# A nanobody against a Hypocreales CST complex subunit

The surface covered by the starting nanobody ran from the target's proline-rich N-terminal segment, across strands bearing aromatic and aliphatic side chains, to a short helix and the loop after it. Charged residues were scattered among the nonpolar ones. The target was a Hypocreales protein annotated as a telomere capping, CST complex subunit-domain-containing protein, and the sequence used may be one domain of it.

Target sequence: MSRGPPPSKLCFLSQVPAQKTGVKVRFLGCVTSYDTQTATVHLGHVYPRGTNVLVAVDLHLVLETMKPGMTDVGEWVNVVGYVEDGRVQALMIWSTGPLDVGEYERAVEEAMALG

Starting nanobody: DVQLVESGGGLVQAGGSLRLSCAASGFTFSSHAMYWGRQAPGKGREWVSGISGRGGYKAYASSVKGRFTISRDNAKNTLYLQMNNLKPEDTALYYCVKLENYILYAQSEPGLIEYWGQGTQVTVSS

In silico complex, binder last:
């Protein structure tokens, strides 16, 4: 039996709402809005085509280390966090520099096919 | 080298309390968010509670809100979890986790970079 925190499950943002509470996820999303009163960002990623999913991500634990501009509408960010009550409690958030969204989508598809 | 050593677990009756400690070394403790996780025998691993580096923000899993309190003493490099009104479902191996600063890994395709201790067992009898 493995010990310590579990590895994150790499998935598309559109799959996050189907994850059970307590599952650790890793996903890419684009900021659509930010609520400063609750420190909650809403992320979207329309993939596969036809999905219309927004995921609420609680940023309270990462606020002290976030770079300026990460909550600007249109920013692409990676998130690792736990699913809790239909939301994600972020543990890490980052931008990895220039992003080819299509390459990302293909890589995740390939990882899921192998798994 | 990062070391995290948990202590304070034990056997307690339902309704009781325990205080867990996590002694940290090998990094600048006050600049890192920390969290507690737990694993029950034969079950998945759960997130319990997290705290920002300076201690200004605390978050709790819904199953422990109102019963558990996370805190830290940055002068002593120690993370705490006060657990009150314990229930049999709280029985688990509890471990502390150091969260990595995301800015250090922006160019290197960060994986899951977490450091954790060996854990301390909490057993709650009915």
């Amino acid at each position: 039996m493995s010990r310590g925190p579990p590895p994150s499950k790499l998935c598309f943002l559109s799959q996050v709402p189907a994850q059970k509470t307590g599952v650790k996820v890793r996903f890419l999303g684009c900021v659509t809005s930010y609520d400063t009163q609750t420190a909650t960002v809403h992320l979207g990623h329309v993939y596969p085509r036809g999905t219309n999913v927004l995921v609420a991500v609680d940023l309270h634990l990462v606020l002290e280390t976030m770079k300026p501009g990460m909550t600007d509408v249109g920013e692409w960010v990676n998130v690792v966090g736990y699913v809790e009550d239909g939301r994600v409690q972020a543990l890490m958030i980052w931008s990895t520099g220039p992003l080819d969204v299509g390459e990302y989508e293909r890589a995740v598809e390939e990882a899921m096919a192998l798994g | 080298d990062v070391q995290l050593v948990e202590s304070g677990g034990g056997l307690v009756q339902a309704g009781g309390s325990l205080r867990l400690s996590c002694a940290a070394s090998g990094f600048t403790f006050s600049s890192h968010a920390m969290y507690w996780g737990r694993q029950a025998p034969g079950k998945g691993r759960e997130w319990v509670s997290g705290i920002s580096g300076r201690g200004g923000y605390k978050a709790y899993a819904s199953s422990v809100k109102g019963r558990f309190t996370i805190s830290r003493d940055n002068a002593k490099n120690t993370l705490y979890l006060q657990m009150n009104n314990l229930k049999p479902e709280d029985t688990a191996l509890y471990y502390c986790v150091k969260l990595e600063n995301y800015i250090l890994y922006a160019q290197s395709e960060p994986g899951l970079i977490e450091y954790w201790g060996q854990g301390t067992q909490v057993t709650v009898s009915s």

Every structure and outcome here was a computed prediction, and none was measured at the bench. Residues are numbered sequentially along each chain, without an antibody numbering scheme.

At the start, binder R45, Y95, V97 and W116 gathered around target G4 to P6, and binder E114 formed a salt bridge with target K24. Binder Y35, W47 and L99 covered target Y82, Q89 and L91, while CDR2 reached target H60 and E64. In each step a script made a substitution in the parent, meaning the best design so far.

## CDR3 and CDR2 around target M92, E64 and K67

Step 1 was Y102K, in CDR3, where the tyrosine only grazed target M92. The mutant looked like a step backward in the prediction, and the parent was kept. No reliable pose emerged for it, so the lysine's contacts were unknown. The ring may have supported the loop, or a positive charge may have been unwelcome near target K67.

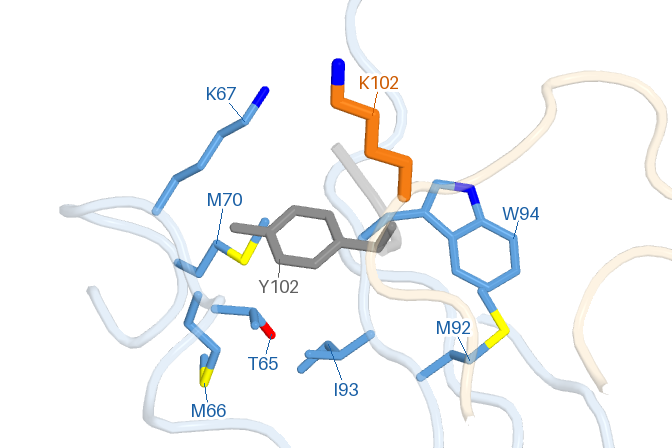
Y102K near target K67, M92 and W94, with the old side chain in gray, the new one in orange and target residues in blue. These views use one predicted model apiece and draw its polar contacts as dashes; the discussion ignores those that don't recur across predictions.

Step 2 made R54N in CDR2, replacing an arginine in marginal contact with target E64. Edited this way, the binder was predicted to bind less strongly, so R54 stayed. The complex could not be modelled with confidence. Asparagine is shorter and neutral, and plausibly gave up an attraction to the glutamate.

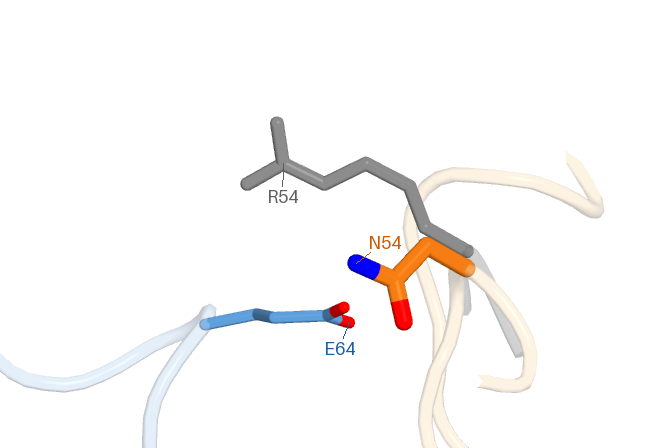
R54N beside target E64.

Step 3 tried I103F in CDR3, where the isoleucine rested against target K67. With this substitution, predicted affinity slipped, and the parent stood. The variant's placement was uncertain, leaving only the guess that a rigid ring fitted this spot less well than a smaller aliphatic group.

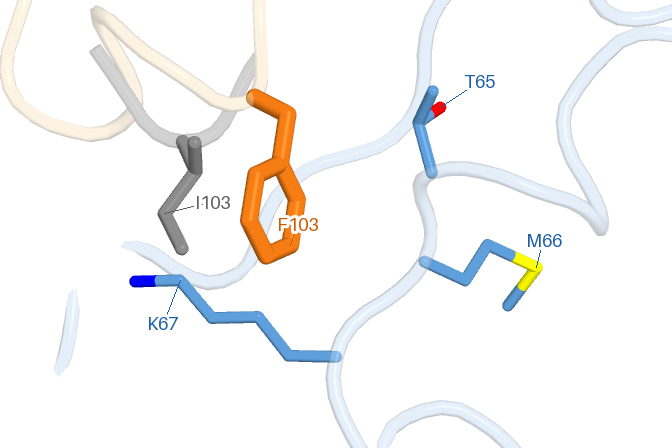
I103F with target T65, M66 and K67.

Step 4 was N101Q, at a CDR3 asparagine that just brushed target T65. As modelled, the mutant looked like an improvement, and it became the parent. Q101 now lay against target M92. Glutamine carries the same amide one methylene farther out, and that reach probably let it settle onto the target's strand.

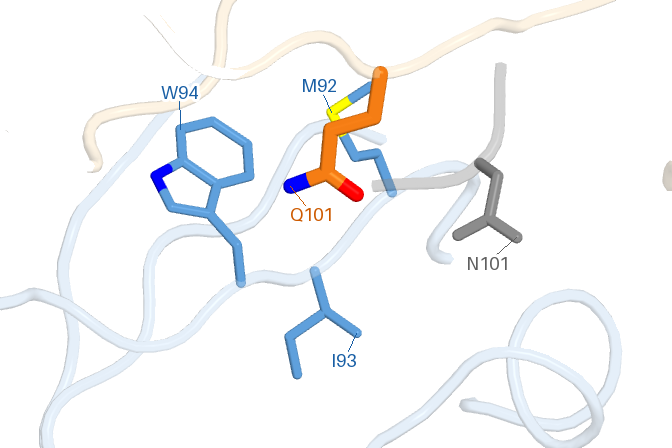
N101Q near target M92, I93 and W94, with the old binder laid onto the new pose.

Step 5, Q101V, replaced that glutamine and its contact with target M92. The edited binder was expected to bind far less strongly, and Q101 was retained. There was no dependable pose to inspect. Valine is short, branched near the backbone and unable to form side-chain hydrogen bonds, so it may have lacked both the reach and the polarity needed.

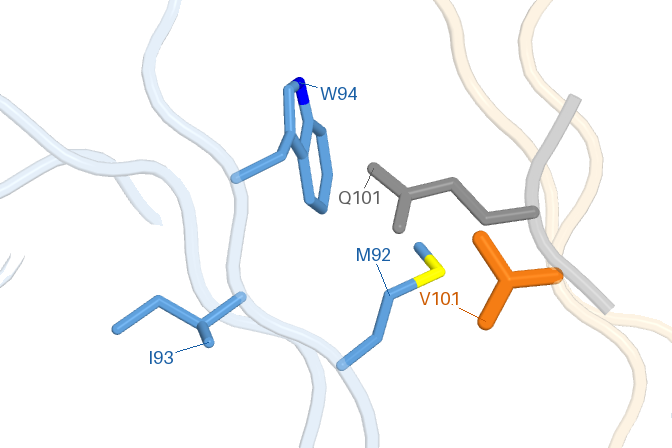
Q101V with target M92, I93 and W94.

Step 6 put Q101F at the same position against target M92. Computed affinity fell sharply, and the parent again kept its glutamine. This variant also lacked a trustworthy pose. With both a small and a large hydrophobe faring badly, and asparagine trailing glutamine, the site seemed to prefer a slender polar side chain of sufficient length.

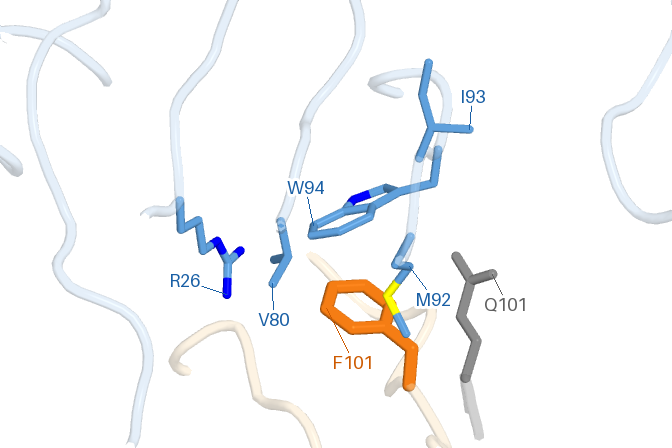
Q101F laid onto the earlier design's pose, among target R26, V80, M92, I93 and W94.

## CDR1 and CDR2 on the helix side of the site

Step 7 made S31T in CDR1, where the serine had no consistent contact with the target. The mutant looked like a setback in the prediction and was dropped. It could not be placed confidently, and the parent's contacts offered no explanation for the loss.

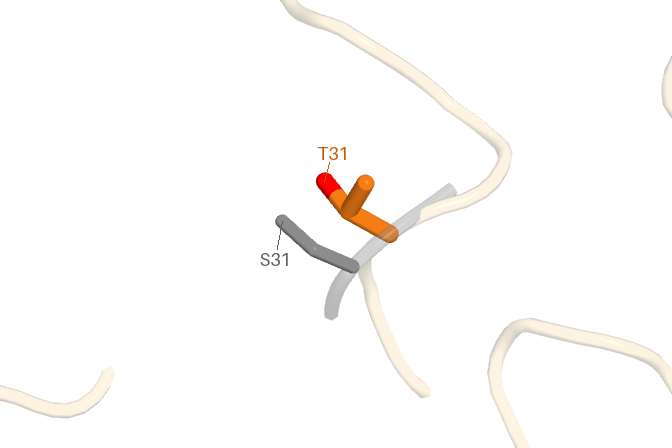
S31T, with no target residue close enough to be drawn.

Step 8 was G50L, at a CDR2 glycine lying just within reach of target L61. With leucine there, the binder was predicted to bind much more weakly, so the glycine stayed. No convincing pose was found. The lack of a side chain at this position probably left room for the target's helix, room that leucine would have taken up.

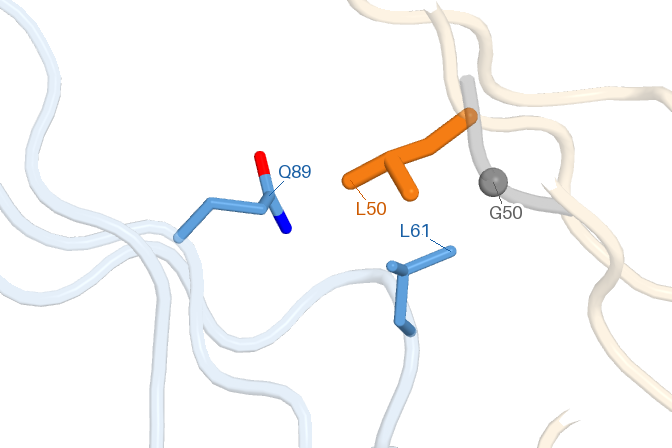
G50L with target L61 and Q89.

Step 9 tried G56R at another CDR2 glycine, this one without a lasting target contact. Predicted affinity climbed steeply, and the design carrying N101Q+G56R became the parent. R56 itself only skimmed target E64, but binder S52 gained a hydrogen bond to that glutamate. The arginine's direct contact seemed too slight to explain so large a gain. Added positive charge near E64, or a less flexible backbone, may have helped seat the whole loop.

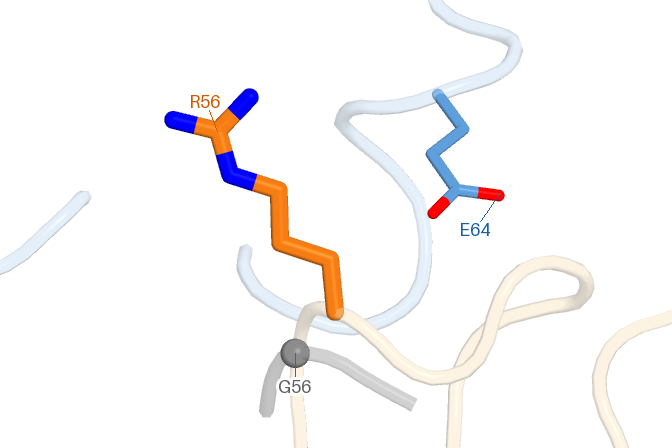
G56R beside target E64.

## The CDR loops around target H60, L61 and W94

Step 10 made S108T in CDR3, at a serine that did not steadily engage the target. In the prediction the mutant looked like a wash, and the parent was unchanged. Threonine found no regular partner either, so its extra methyl group presumably had little to act on. The same exchange had been unfavorable at binder position 31, so a lack of contacts did not guarantee tolerance.

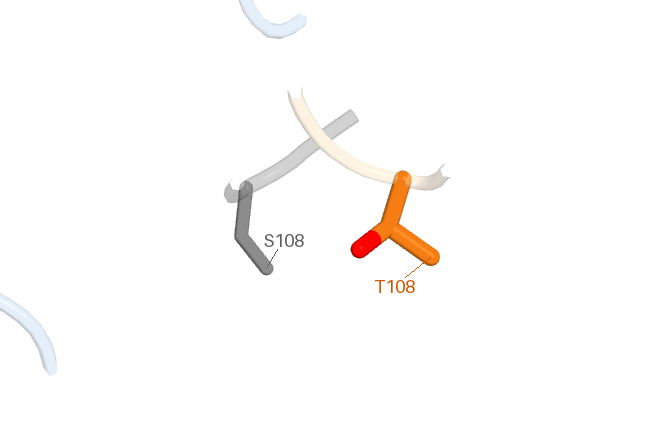
S108T, with the old binder laid onto the new pose and no target residue near enough to be drawn.

Step 11 was Y57F, in CDR2, where the tyrosine lay against target H60 and L63. The edited binder was expected to bind less strongly, and Y57 was kept. Phenylalanine still touched both helix residues, so the contacts did not account for the difference. The missing hydroxyl may have mattered to the polar surroundings, which included target E64.

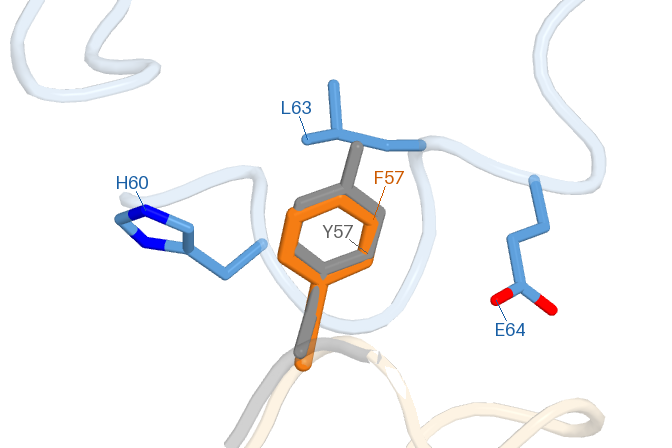
Y57F with target H60, L63 and E64.

Step 12 tried P110V, at a CDR3 proline resting on target W94. Modelled affinity was roughly preserved, and the substitution was not carried forward. V110 kept the contact with W94 and added a backbone hydrogen bond to target R26, while binder R45 picked up packing against target P5. These additions brought no clear benefit, perhaps because fitting a branched side chain into the loop had an offsetting cost.

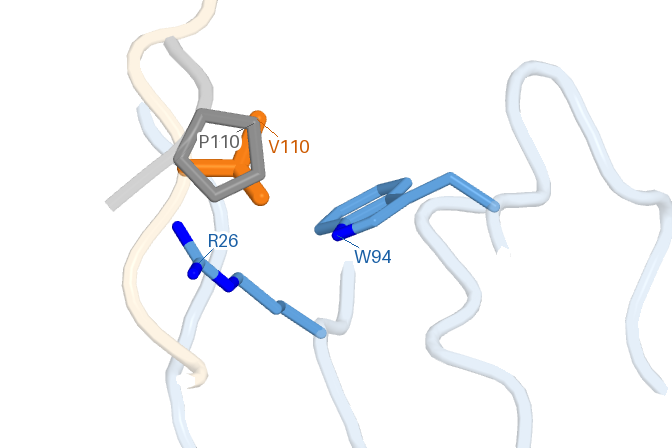
P110V with target R26 and W94.

Step 13, P110G, removed the same proline ring from its place against target W94. This mutant looked like a gain in the prediction, and P110G joined the parent. G110 made a backbone hydrogen bond to target R26 and no longer leaned on W94, which binder I103 now contacted. Valine had also bonded to R26, so that bond alone was an unlikely explanation. More plausibly, glycine's small size and backbone freedom let the loop form it while bringing I103 onto the tryptophan.

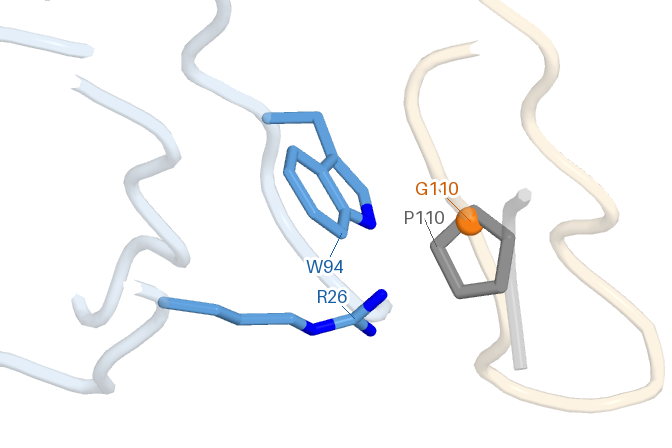
P110G with target R26 and W94.

Step 14 made A33Y in CDR1, where the alanine lightly touched target L61. With tyrosine there, the binder was predicted to bind far less strongly, and A33 stayed. The pose was too uncertain to read. The result echoed G50L, since both put a bulky group in place of a small residue near L61, and crowding was the likely cause.

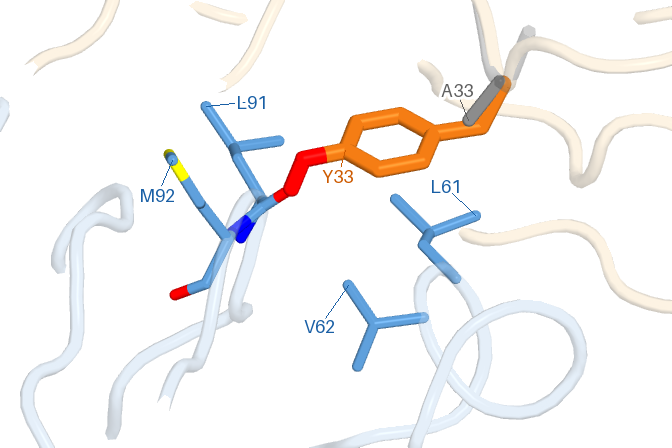
A33Y among target L61, V62, L91 and M92.

## CDR3 against target K24, M92 and W94

Step 15 was E114D, shortening a CDR3 glutamate that lay against target P5 and formed the salt bridge with target K24. Computed affinity dropped steeply, so the parent kept E114. D114 preserved both local interactions, and the losses appeared elsewhere. Binder Y35 lost its hydrogen bond and packing with target Y82, and binder Y57 lost a contact it had by then with target E64. Holding the salt bridge with a shorter side chain may have pulled the whole binder out of position.

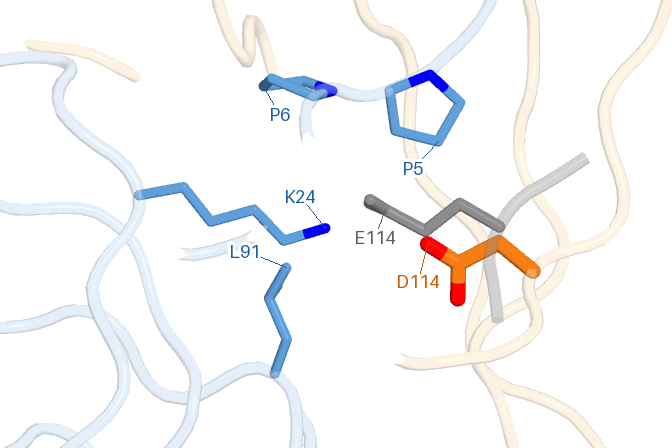
E114D with target P5, P6, K24 and L91.

Step 16 repeated I103F in a changed setting, with the isoleucine now nestled against target M92 and W94. The mutant again looked like a step backward in the prediction and was set aside. F103 touched W94 but not M92. Binder Q101 gained contact with target W94, while binder L112 came away from target L91. The larger ring seemed to rearrange a nonpolar cluster that isoleucine had fitted more evenly.

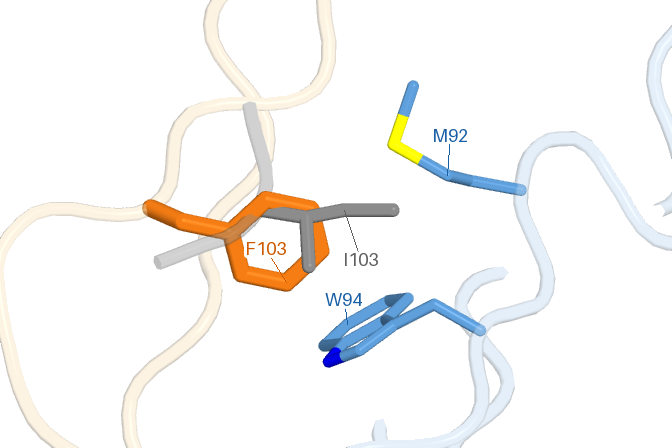
I103F with target M92 and W94.

## The interface as a whole

The best design carried G56R+N101Q+P110G. It was predicted to be far better than the starting nanobody, and its interface was modelled with confidence.

Final sequence: DVQLVESGGGLVQAGGSLRLSCAASGFTFSSHAMYWGRQAPGKGREWVSGISGRGRYKAYASSVKGRFTISRDNAKNTLYLQMNNLKPEDTALYYCVKLEQYILYAQSEGGLIEYWGQGTQVTVSS

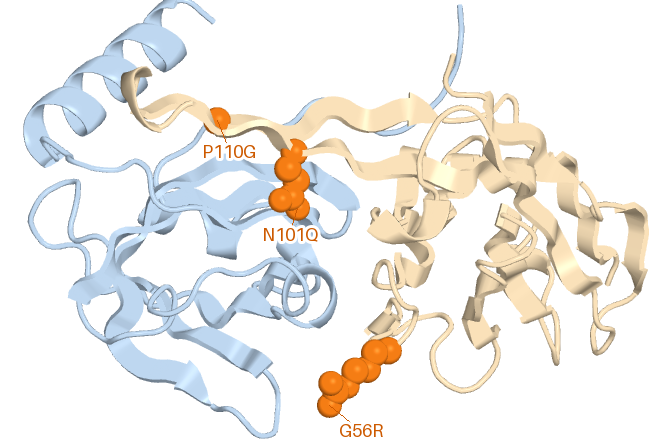
The whole final complex, with the target in pale blue, the binder in pale orange and the substitutions G56R+N101Q+P110G marked by orange spheres.

The predictions favored a binder that used its framework as well as its loops. Binder R45, Y95, V97 and W116 held target G4 to P6, with aromatic rings well suited to the flat glycine and proline surface. Binder Y35, W47 and L99 covered the strands around target Y82 and L91, and binder W47 and S62 formed hydrogen bonds to target E84. None of these positions was varied, so their importance was inferred from contacts alone. At binder position 114, opposite target K24, the predictions favored the full length of glutamate, and keeping only its charge was not enough.

Around target E64, the favored CDR2 was polar and positively charged. In the final model, binder S52, G53 and R54 all formed hydrogen bonds to that glutamate, R54 added a salt bridge, and R56 sat nearby. Along the target's helix, tyrosine was preferred to phenylalanine at binder position 57, and small residues were preferred at binder positions 33 and 50.

Over target L91, M92 and W94, the predictions favored glutamine at binder position 101, which in the final model lay against M92 and formed a hydrogen bond to the backbone of L91. Binder I103 and L112 supplied aliphatic packing, and glycine did best of the residues tried at 110, with its backbone bonded to target R26.

The predictions weighed most heavily against bulk near target L61, hydrophobic replacements for binder Q101 and a shortened acid at binder position 114. They also disfavored lysine at binder position 102, asparagine at 54, threonine at 31 and phenylalanine at 57 or 103.